The binder covered a patch of its target, an AlpA family phage regulatory protein from Mesorhizobium, where helices lie beside a pair of strands and their connecting loop. Leucine, methionine, tryptophan and tyrosine side chains offered nonpolar surface there, while arginines supplied positive charge and serines offered hydrogen bonds.

Target sequence: MVYDAGQAHIPSNSPRAHFLPASLVAERYSISLMTLWRWLRSDLGFPKPLYIGRNRYWLESDLATWEETRRAGSGLVQKGCHQ

The starting design, a minibinder of 94 residues: MSEKAKRIVEKTQDRFKSQGLDTNAKVESFTDDNGETRYGAAFWPKDSDSADNAMFIEFTPDGIIAVDREFAKQNGYEVEYSKDTIELKKLPAQ

Folding the sequences together gives this model.
């Protein structure tokens, strides 16, 4: 049992899909645009952008999902192992 | 930043300018896994309100090692590089 299966009804097509441009994504993580591009090319599993016309965007829900993955991995901030 | 690295940024802006695009540039350095210095640069039009649609390159003082080809294509350009220079070719109108 590794998930919540209690949803009986989900409205189709959630009311808001938030697309964030690169500047807001960079601001969200307090990084530069250069670092954002390096993340895209790295093995961090960072969400790939969507292209709408000539513009590059990220879906906020994809960012949130990735953040949960990172939060689980970075929950080891405490160095409780004493030396 | 090294003089060679500065030259690469200048050459890249010159290539954009030769295509009619006067650009802003922002450069950042970092150390790779081998302890070598690498640079990244973002280029976007001077008349743009933001760098949201900047084209990126990654380089060392010896030359360019990566360019954002997918972004260039989405903006109507094929981008190539050799050594310290990019080449932009405008794709046919769709």
């Amino acid at each position: 049992m590794v998930y919540d299966a209690g949803q009986a009804h989900i409205p189709s097509n959630s009311p808001r899909a938030h697309f964030l441009p690169a500047s807001l994504v960079a601001e969200r993580y307090s990084i530069s645009l250069m670092t954002l591009w390096r993340w895209l090319r790295s093995d961090l599993g960072f969400p790939k952008p969507l292209y709408i016309g000539r513009n590059r965007y990220w879906l906020e829900s994809d960012l949130a999902t990735w953040e949960e993955t990172r939060r689980a991995g970075s929950g080891l901030v405490q160095k409780g192992c004493h030396q | 930043m090294s003089e060679k690295a500065k030259r690469i940024v200048e050459k890249t802006q010159d290539r954009f300018k030769s295509q009619g695009l006067d650009t802003n540039a922002k450069v950042e350095s970092f150390t790779d896994d081998n302890g070598e210095t690498r640079y990244g640069a973002a280029f976007w039009p001077k008349d743009s309100d933001s760098a949201d649609n900047a084209m990126f390159i990654e380089f060392t003082p010896d030359g360019i090692i990566a360019v954002d080809r997918e972004f260039a294509k989405q903006n109507g350009y094929e981008v190539e590089y050799s050594k310290d220079t990019i080449e932009l070719k405008k794709l046919p109108a769709q």

All structures and binding effects described here were predicted, and none was measured.

In the starting model, the binder's strands met a target helix: binder F56 lay against target L33, M34 and W37, with binder E28, F30 and E58 adding contacts nearby. Binder loops reached target S23 and R56, and the binder's second helix covered target Y51. Each variant was made from the best design so far, called the incumbent, and compared with it.

The replacement I57V, in the binder's third strand, was computed to be neutral. Isoleucine had only grazed target M34 and W37, and the smaller valine still grazed W37. Binder K26 picked up a contact with target M34, while binder N75 lost its hydrogen bond to the backbone of target R54. A side chain so lightly engaged probably had little to lose, and the starting design remained the incumbent.

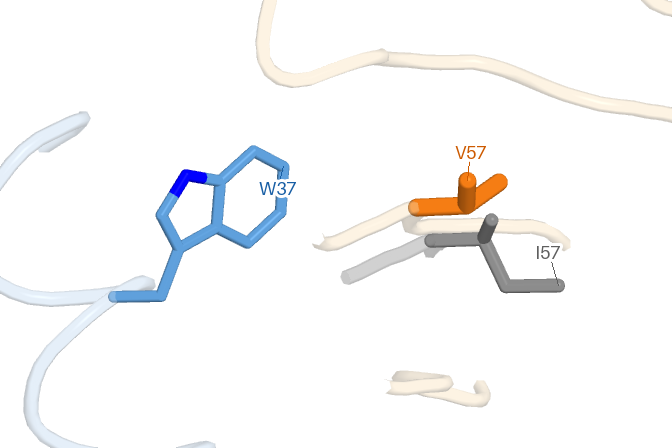
Binder replacement I57V beside target W37, with the old side chain in gray, the new one in orange and the target in blue. The close-ups each come from a single predicted structure, whose polar contacts are dashed; some don't hold up in repeat predictions, and the text doesn't count them.

D68I, in a binder loop, was computed to be strongly unfavorable and was discarded. The aspartate had rested against target W37 and formed a salt bridge with target R56. With isoleucine, the binder could not be placed reliably on the target. A hydrocarbon cannot offset an arginine's charge, which plausibly accounts for the loss.

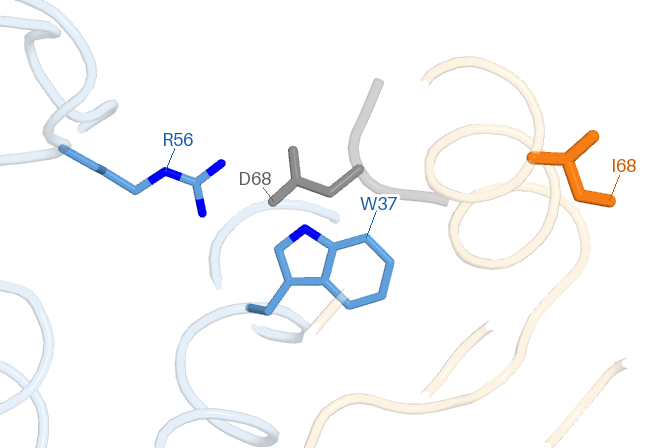
D68I laid onto the earlier design's pose, with target W37 and R56.

For E28L, in the first strand, the computed effect was also very unfavorable. Glutamate had hydrogen-bonded to target S32 while lying against target M34, whereas the variant had no dependable binding geometry. Leucine could in principle suit a methionine but cannot accept a hydrogen bond from serine, so the polar tip may have been what mattered. E28 stayed.

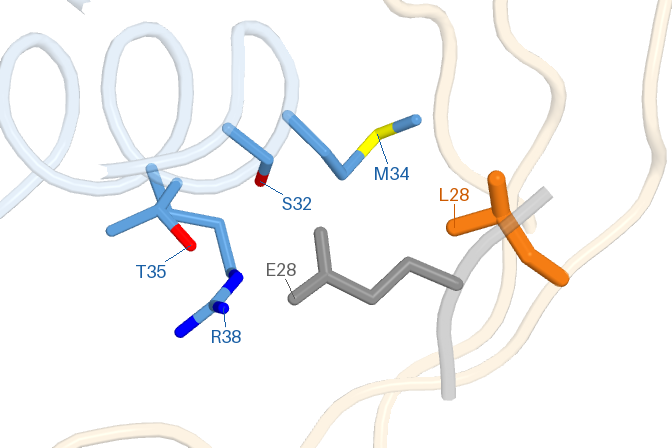
E28L superimposed on the earlier design's pose, near target S32, M34, T35 and R38.

Further along that strand, F30Q made no appreciable computed difference and was not kept. The phenylalanine ring had lain against target R38, and glutamine hydrogen-bonded to that arginine instead. Binder E58 also gained a salt bridge to it, while binder N75 lost its bond to the backbone of target R54. Arginine can pair with either an aromatic face or a polar acceptor, and these exchanges apparently balanced out.

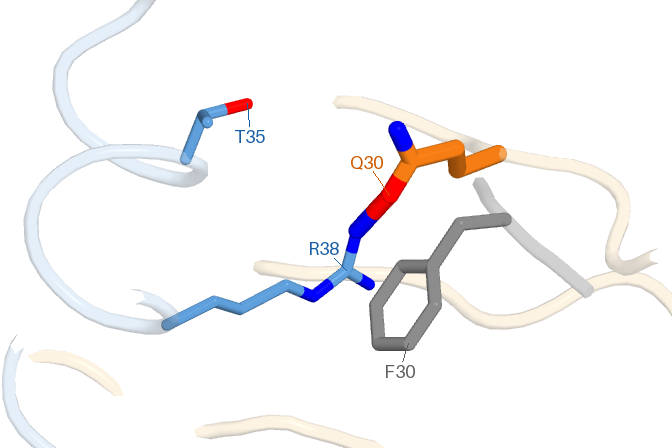
F30Q with target T35 and R38.

Q74H, in the second helix, was computed to be favorable, and this variant became the incumbent. Both side chains sat against target Y51, but histidine offers a flat ring to the tyrosine while remaining polar. Target R56 also gained a hydrogen bond from the backbone of binder A54 and a contact with binder F56. The benefit may have come from the ring, from these adjustments, or from both.

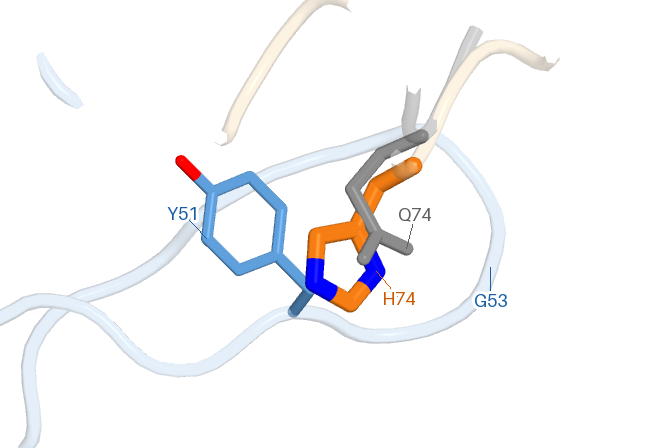
Q74H with target Y51 and G53.

The pair F30W and M55F, in the first and third strands, was computed to be favorable, and both were carried forward with H74. Tryptophan kept the contact with target R38 and extended to target M34, as a broader ring can. Neither methionine nor phenylalanine at binder position 55 touched the target consistently. The added coverage is a tempting explanation, but F55 might have helped within the binder's fold, and neither replacement was tested alone.

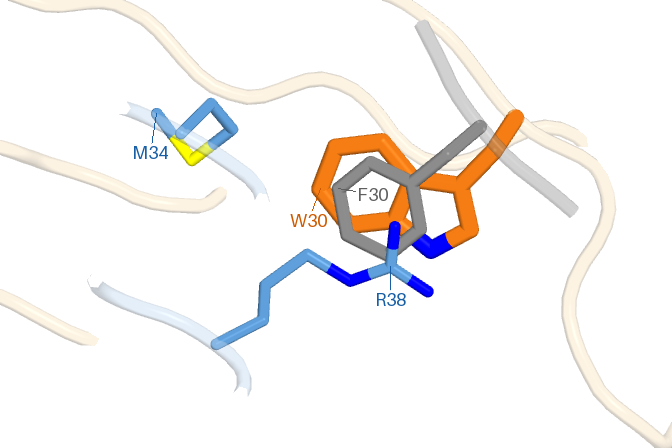
F30W beside target M34 and R38.

Combining G40W in the second strand with N53T in a loop proved highly unfavorable in the computation, and both were dropped. Binder G40 had only brushed target M34, whereas binder N53 had hydrogen-bonded to target N55 and the backbone of target R56. No trustworthy complex emerged for the variant. Tryptophan may have crowded a space that suited glycine, or threonine may have disturbed the loop; the two effects could not be separated.

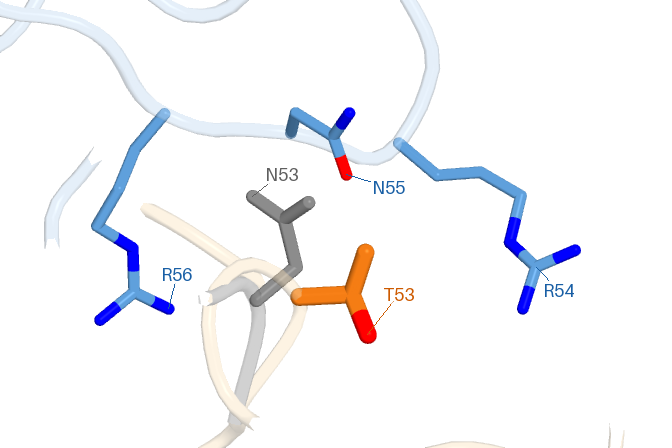
N53T with target R54, N55 and R56.

N53T together with D68V, both in loops, was likewise computed to be strongly unfavorable, leaving the incumbent in place. The model could not settle on a bound arrangement. Valine removed the charge that had paired with target R56, echoing D68I, and that alone might have sufficed. What the threonine contributed remained unknown.

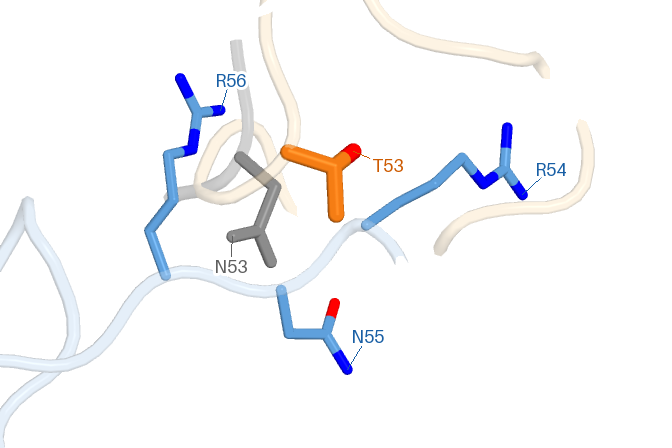
N53T in the variant that also carried D68V, shown with target R54, N55 and R56.

The loop replacement A51P was computed to be neither favorable nor unfavorable. Alanine had scarcely reached target L33, and proline made fuller contact with it. An added nonpolar contact thus did not guarantee a predicted gain, and the alanine was retained.

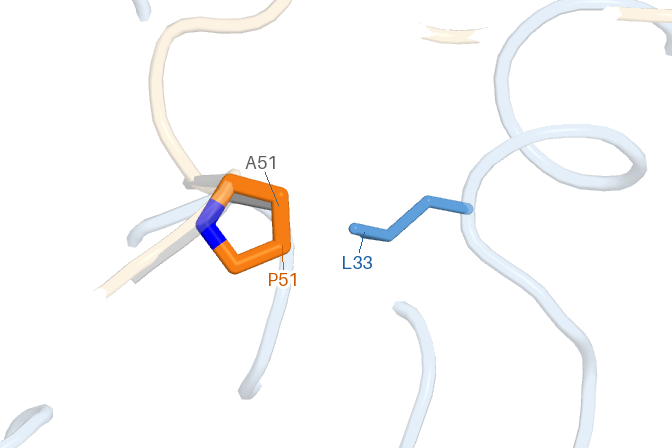
A51P next to target L33.

K83G, in another loop, was computed to be unfavorable and was set aside. Neither residue had a lasting contact with the target, and the only interface change was that binder F71 gained contact with target Y51. The contacts did not explain this result, although glycine might have loosened the binder's own structure.

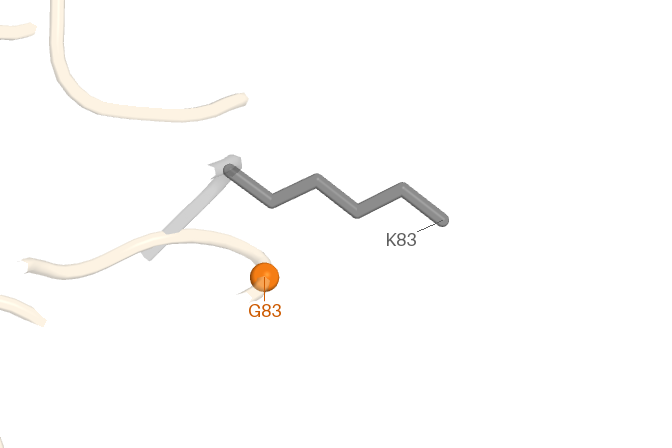
K83G, with no target residue close enough to be drawn.

A large unfavorable effect was computed for F56D with E70S, in the third strand and second helix. In the incumbent, F56 lay among target L33, M34, W37 and R56, and E70 leaned on target Y51. The variant had no reliable placement and was rejected. Putting a charge into a largely nonpolar cluster seemed the likelier cause, though this pair alone could not establish it.

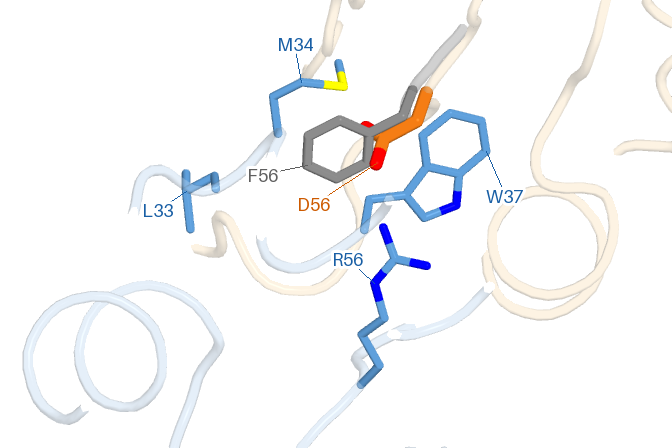
F56D laid onto the earlier design's pose, among target L33, M34, W37 and R56.

I57L, in the third strand, came out essentially neutral in the computation and was not adopted. Leucine, like isoleucine, only skimmed target M34 and W37. Taken with I57V, this suggested that the position tolerated aliphatic side chains of different shapes.

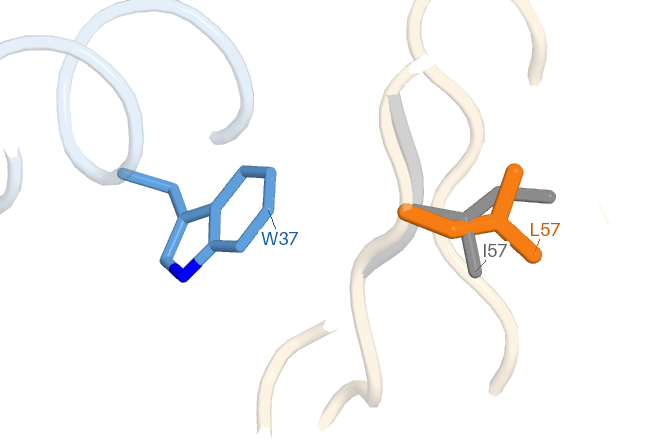
I57L beside target W37.

In the second helix, H74L was computed to be very unfavorable, so histidine stayed. Leucine still lay against target Y51, but binder N53 and the backbone of binder A54 lost their hydrogen bonds with target R56. Since glutamine, histidine and leucine all touched the tyrosine, contact alone could not distinguish them. A polar side chain here may have helped seat the neighboring interface.

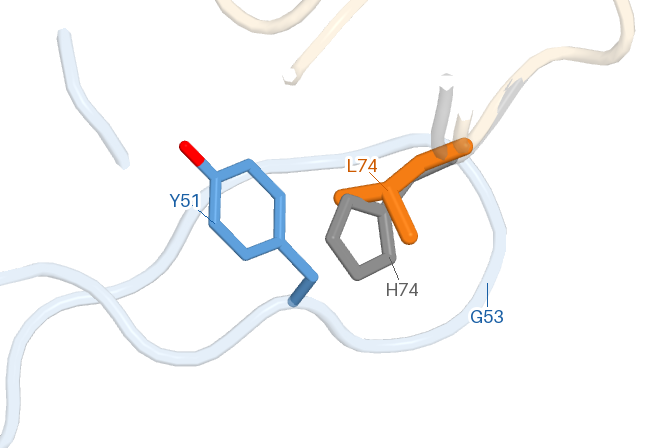
H74L with target Y51 and G53.

F56D on its own was computed to be strongly unfavorable and was not carried forward. The aspartate still touched target M34 and W37 and even formed a salt bridge with target R56, while binder E58 gained contact with target W37. Contact with target L33 was lost, however. The new charge pair probably could not repay the cost of removing the ring and stripping water from a carboxylate. E70S was therefore not needed for a large predicted loss.

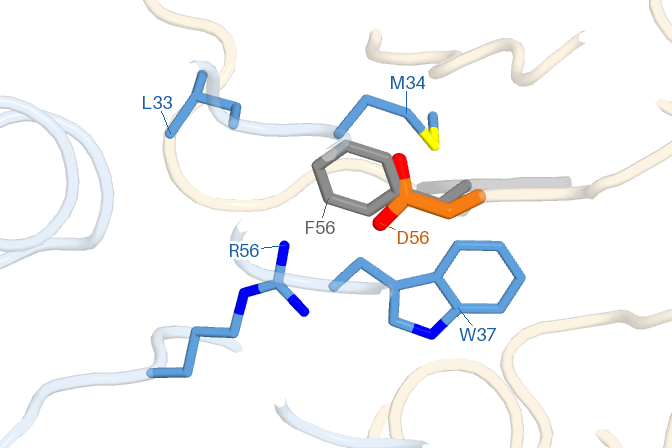
F56D with target L33, M34, W37 and R56.

F71I, in the second helix, was computed to be favorable and joined W30, F55 and H74 in the incumbent. Where phenylalanine had contacted only target R56 in the preceding incumbent, isoleucine fitted against target Y51, N55 and R56. Its compact, branched shape may have matched this surface better. Binder N53 meanwhile lost its contacts with target N55 and the backbone of target R56, which suggested that these were dispensable in this setting.

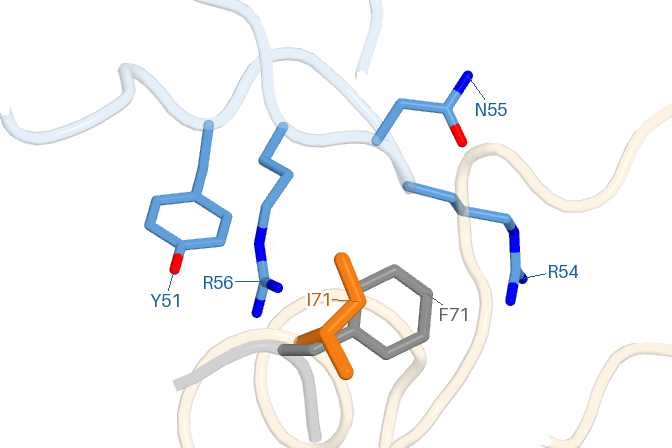
F71I among target Y51, R54, N55 and R56.

For the loop replacement D68Y, the computed outcome was heavily unfavorable, and aspartate was kept. D68 had both touched and hydrogen-bonded to target W37 while pairing with target R56. Tyrosine lay against target W37 and R41 but made neither polar interaction. Binder D52 and N53 gained hydrogen bonds, yet binder W30 lost target M34, and binder I71 lost target Y51 and N55. As with isoleucine and valine, the simplest inference was that this site needed a small, negatively charged group.

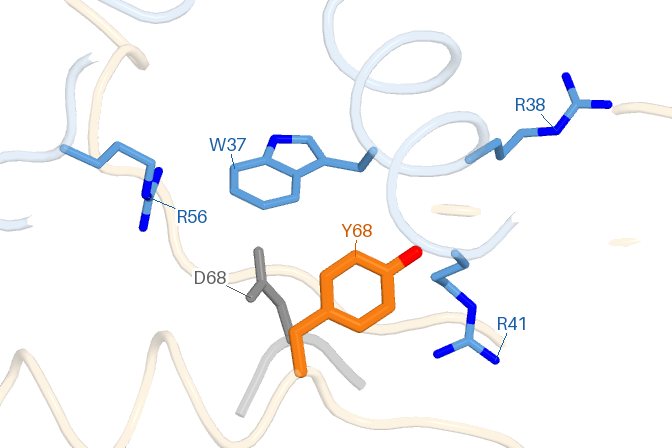
D68Y with target W37, R38, R41 and R56.

A66P, in the fourth strand, was computed to be unfavorable by a wide margin and was discarded. Alanine had made glancing contact with target W37 and R41, and proline made none that persisted. Binder D68 stopped resting on target W37 and engaged target Y51, while the backbone of binder A54 bonded to target R56. Proline lacks the backbone NH used in strand pairing, so it may have distorted the strand leading to D68.

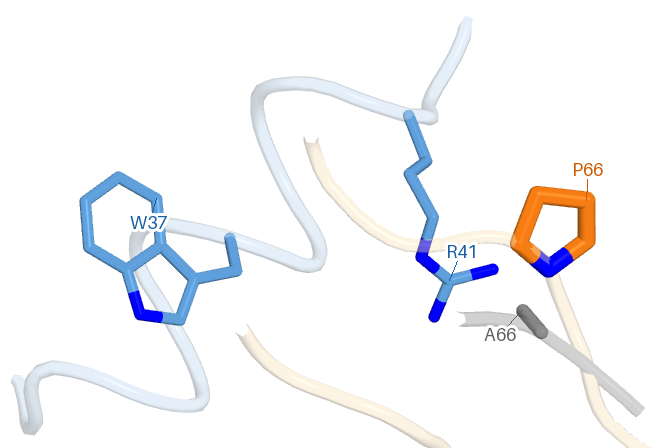
A66P near target W37 and R41.

Lengthening a loop side chain with D52E was computed to be neutral, and the incumbent stood. Aspartate had touched target P21 and hydrogen-bonded to the side chain and backbone of target S23. Glutamate gave up the proline contact, kept those bonds and also reached the backbone of target A22. Either carboxylate apparently suited the start of this target helix, where backbone NH groups tend to be exposed.

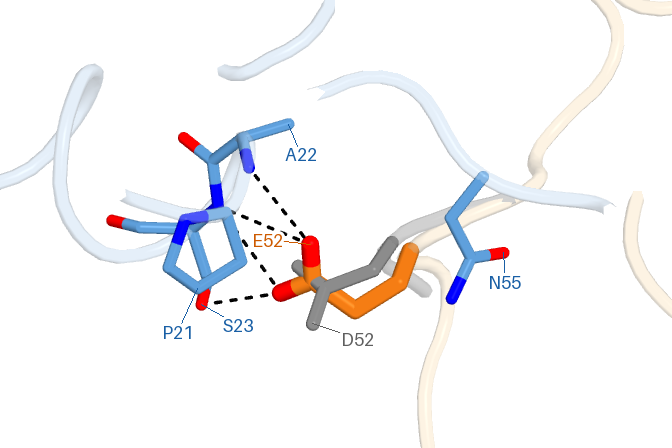
D52E with target P21, A22, S23 and N55.

The best design overall carried F30W, M55F, F71I and Q74H. It was computed to be far more favorable than the starting design, and its interface was predicted with confidence.

Its sequence: MSEKAKRIVEKTQDRFKSQGLDTNAKVESWTDDNGETRYGAAFWPKDSDSADNAFFIEFTPDGIIAVDREIAKHNGYEVEYSKDTIELKKLPAQ

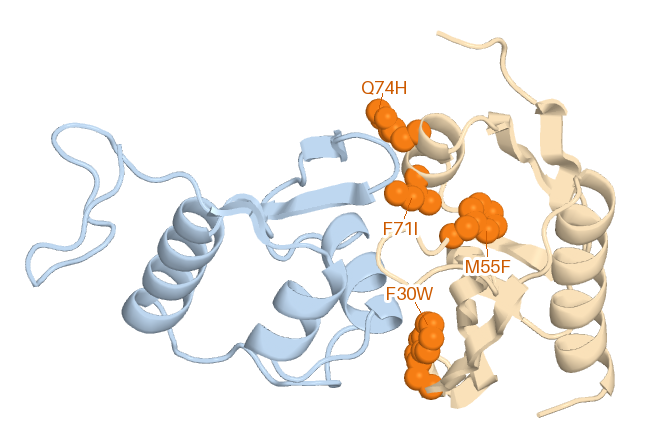
The whole final complex, with the target in pale blue, the binder in pale orange and the side chains that differ from the start as orange spheres.

For this target, the predictions favored a nonpolar center bordered by well-placed polar groups. At the center was a large hydrophobic side chain, binder F56, against target L33, M34 and W37. Around it they favored aspartate at binder position 68, serving target W37 and R56, and glutamate at position 28, serving target S32 and M34. Over target Y51, they preferred a branched isoleucine at binder position 71 and a polar histidine ring at 74. Tryptophan at binder position 30 spanned target M34 and R38, although its benefit was seen only together with F55. Either acidic residue served at binder position 52, facing target S23. Binder E58 and N75 held target R41 and R54, respectively, but were never varied.

The predictions argued against putting a charge at binder position 56, even one that formed a salt bridge, and against trading the polar side chains at 28, 68 or 74 for more hydrophobic ones. They also disfavored proline in the strand at position 66 and glycine in the loop at 83, although neither position had much direct contact with the target.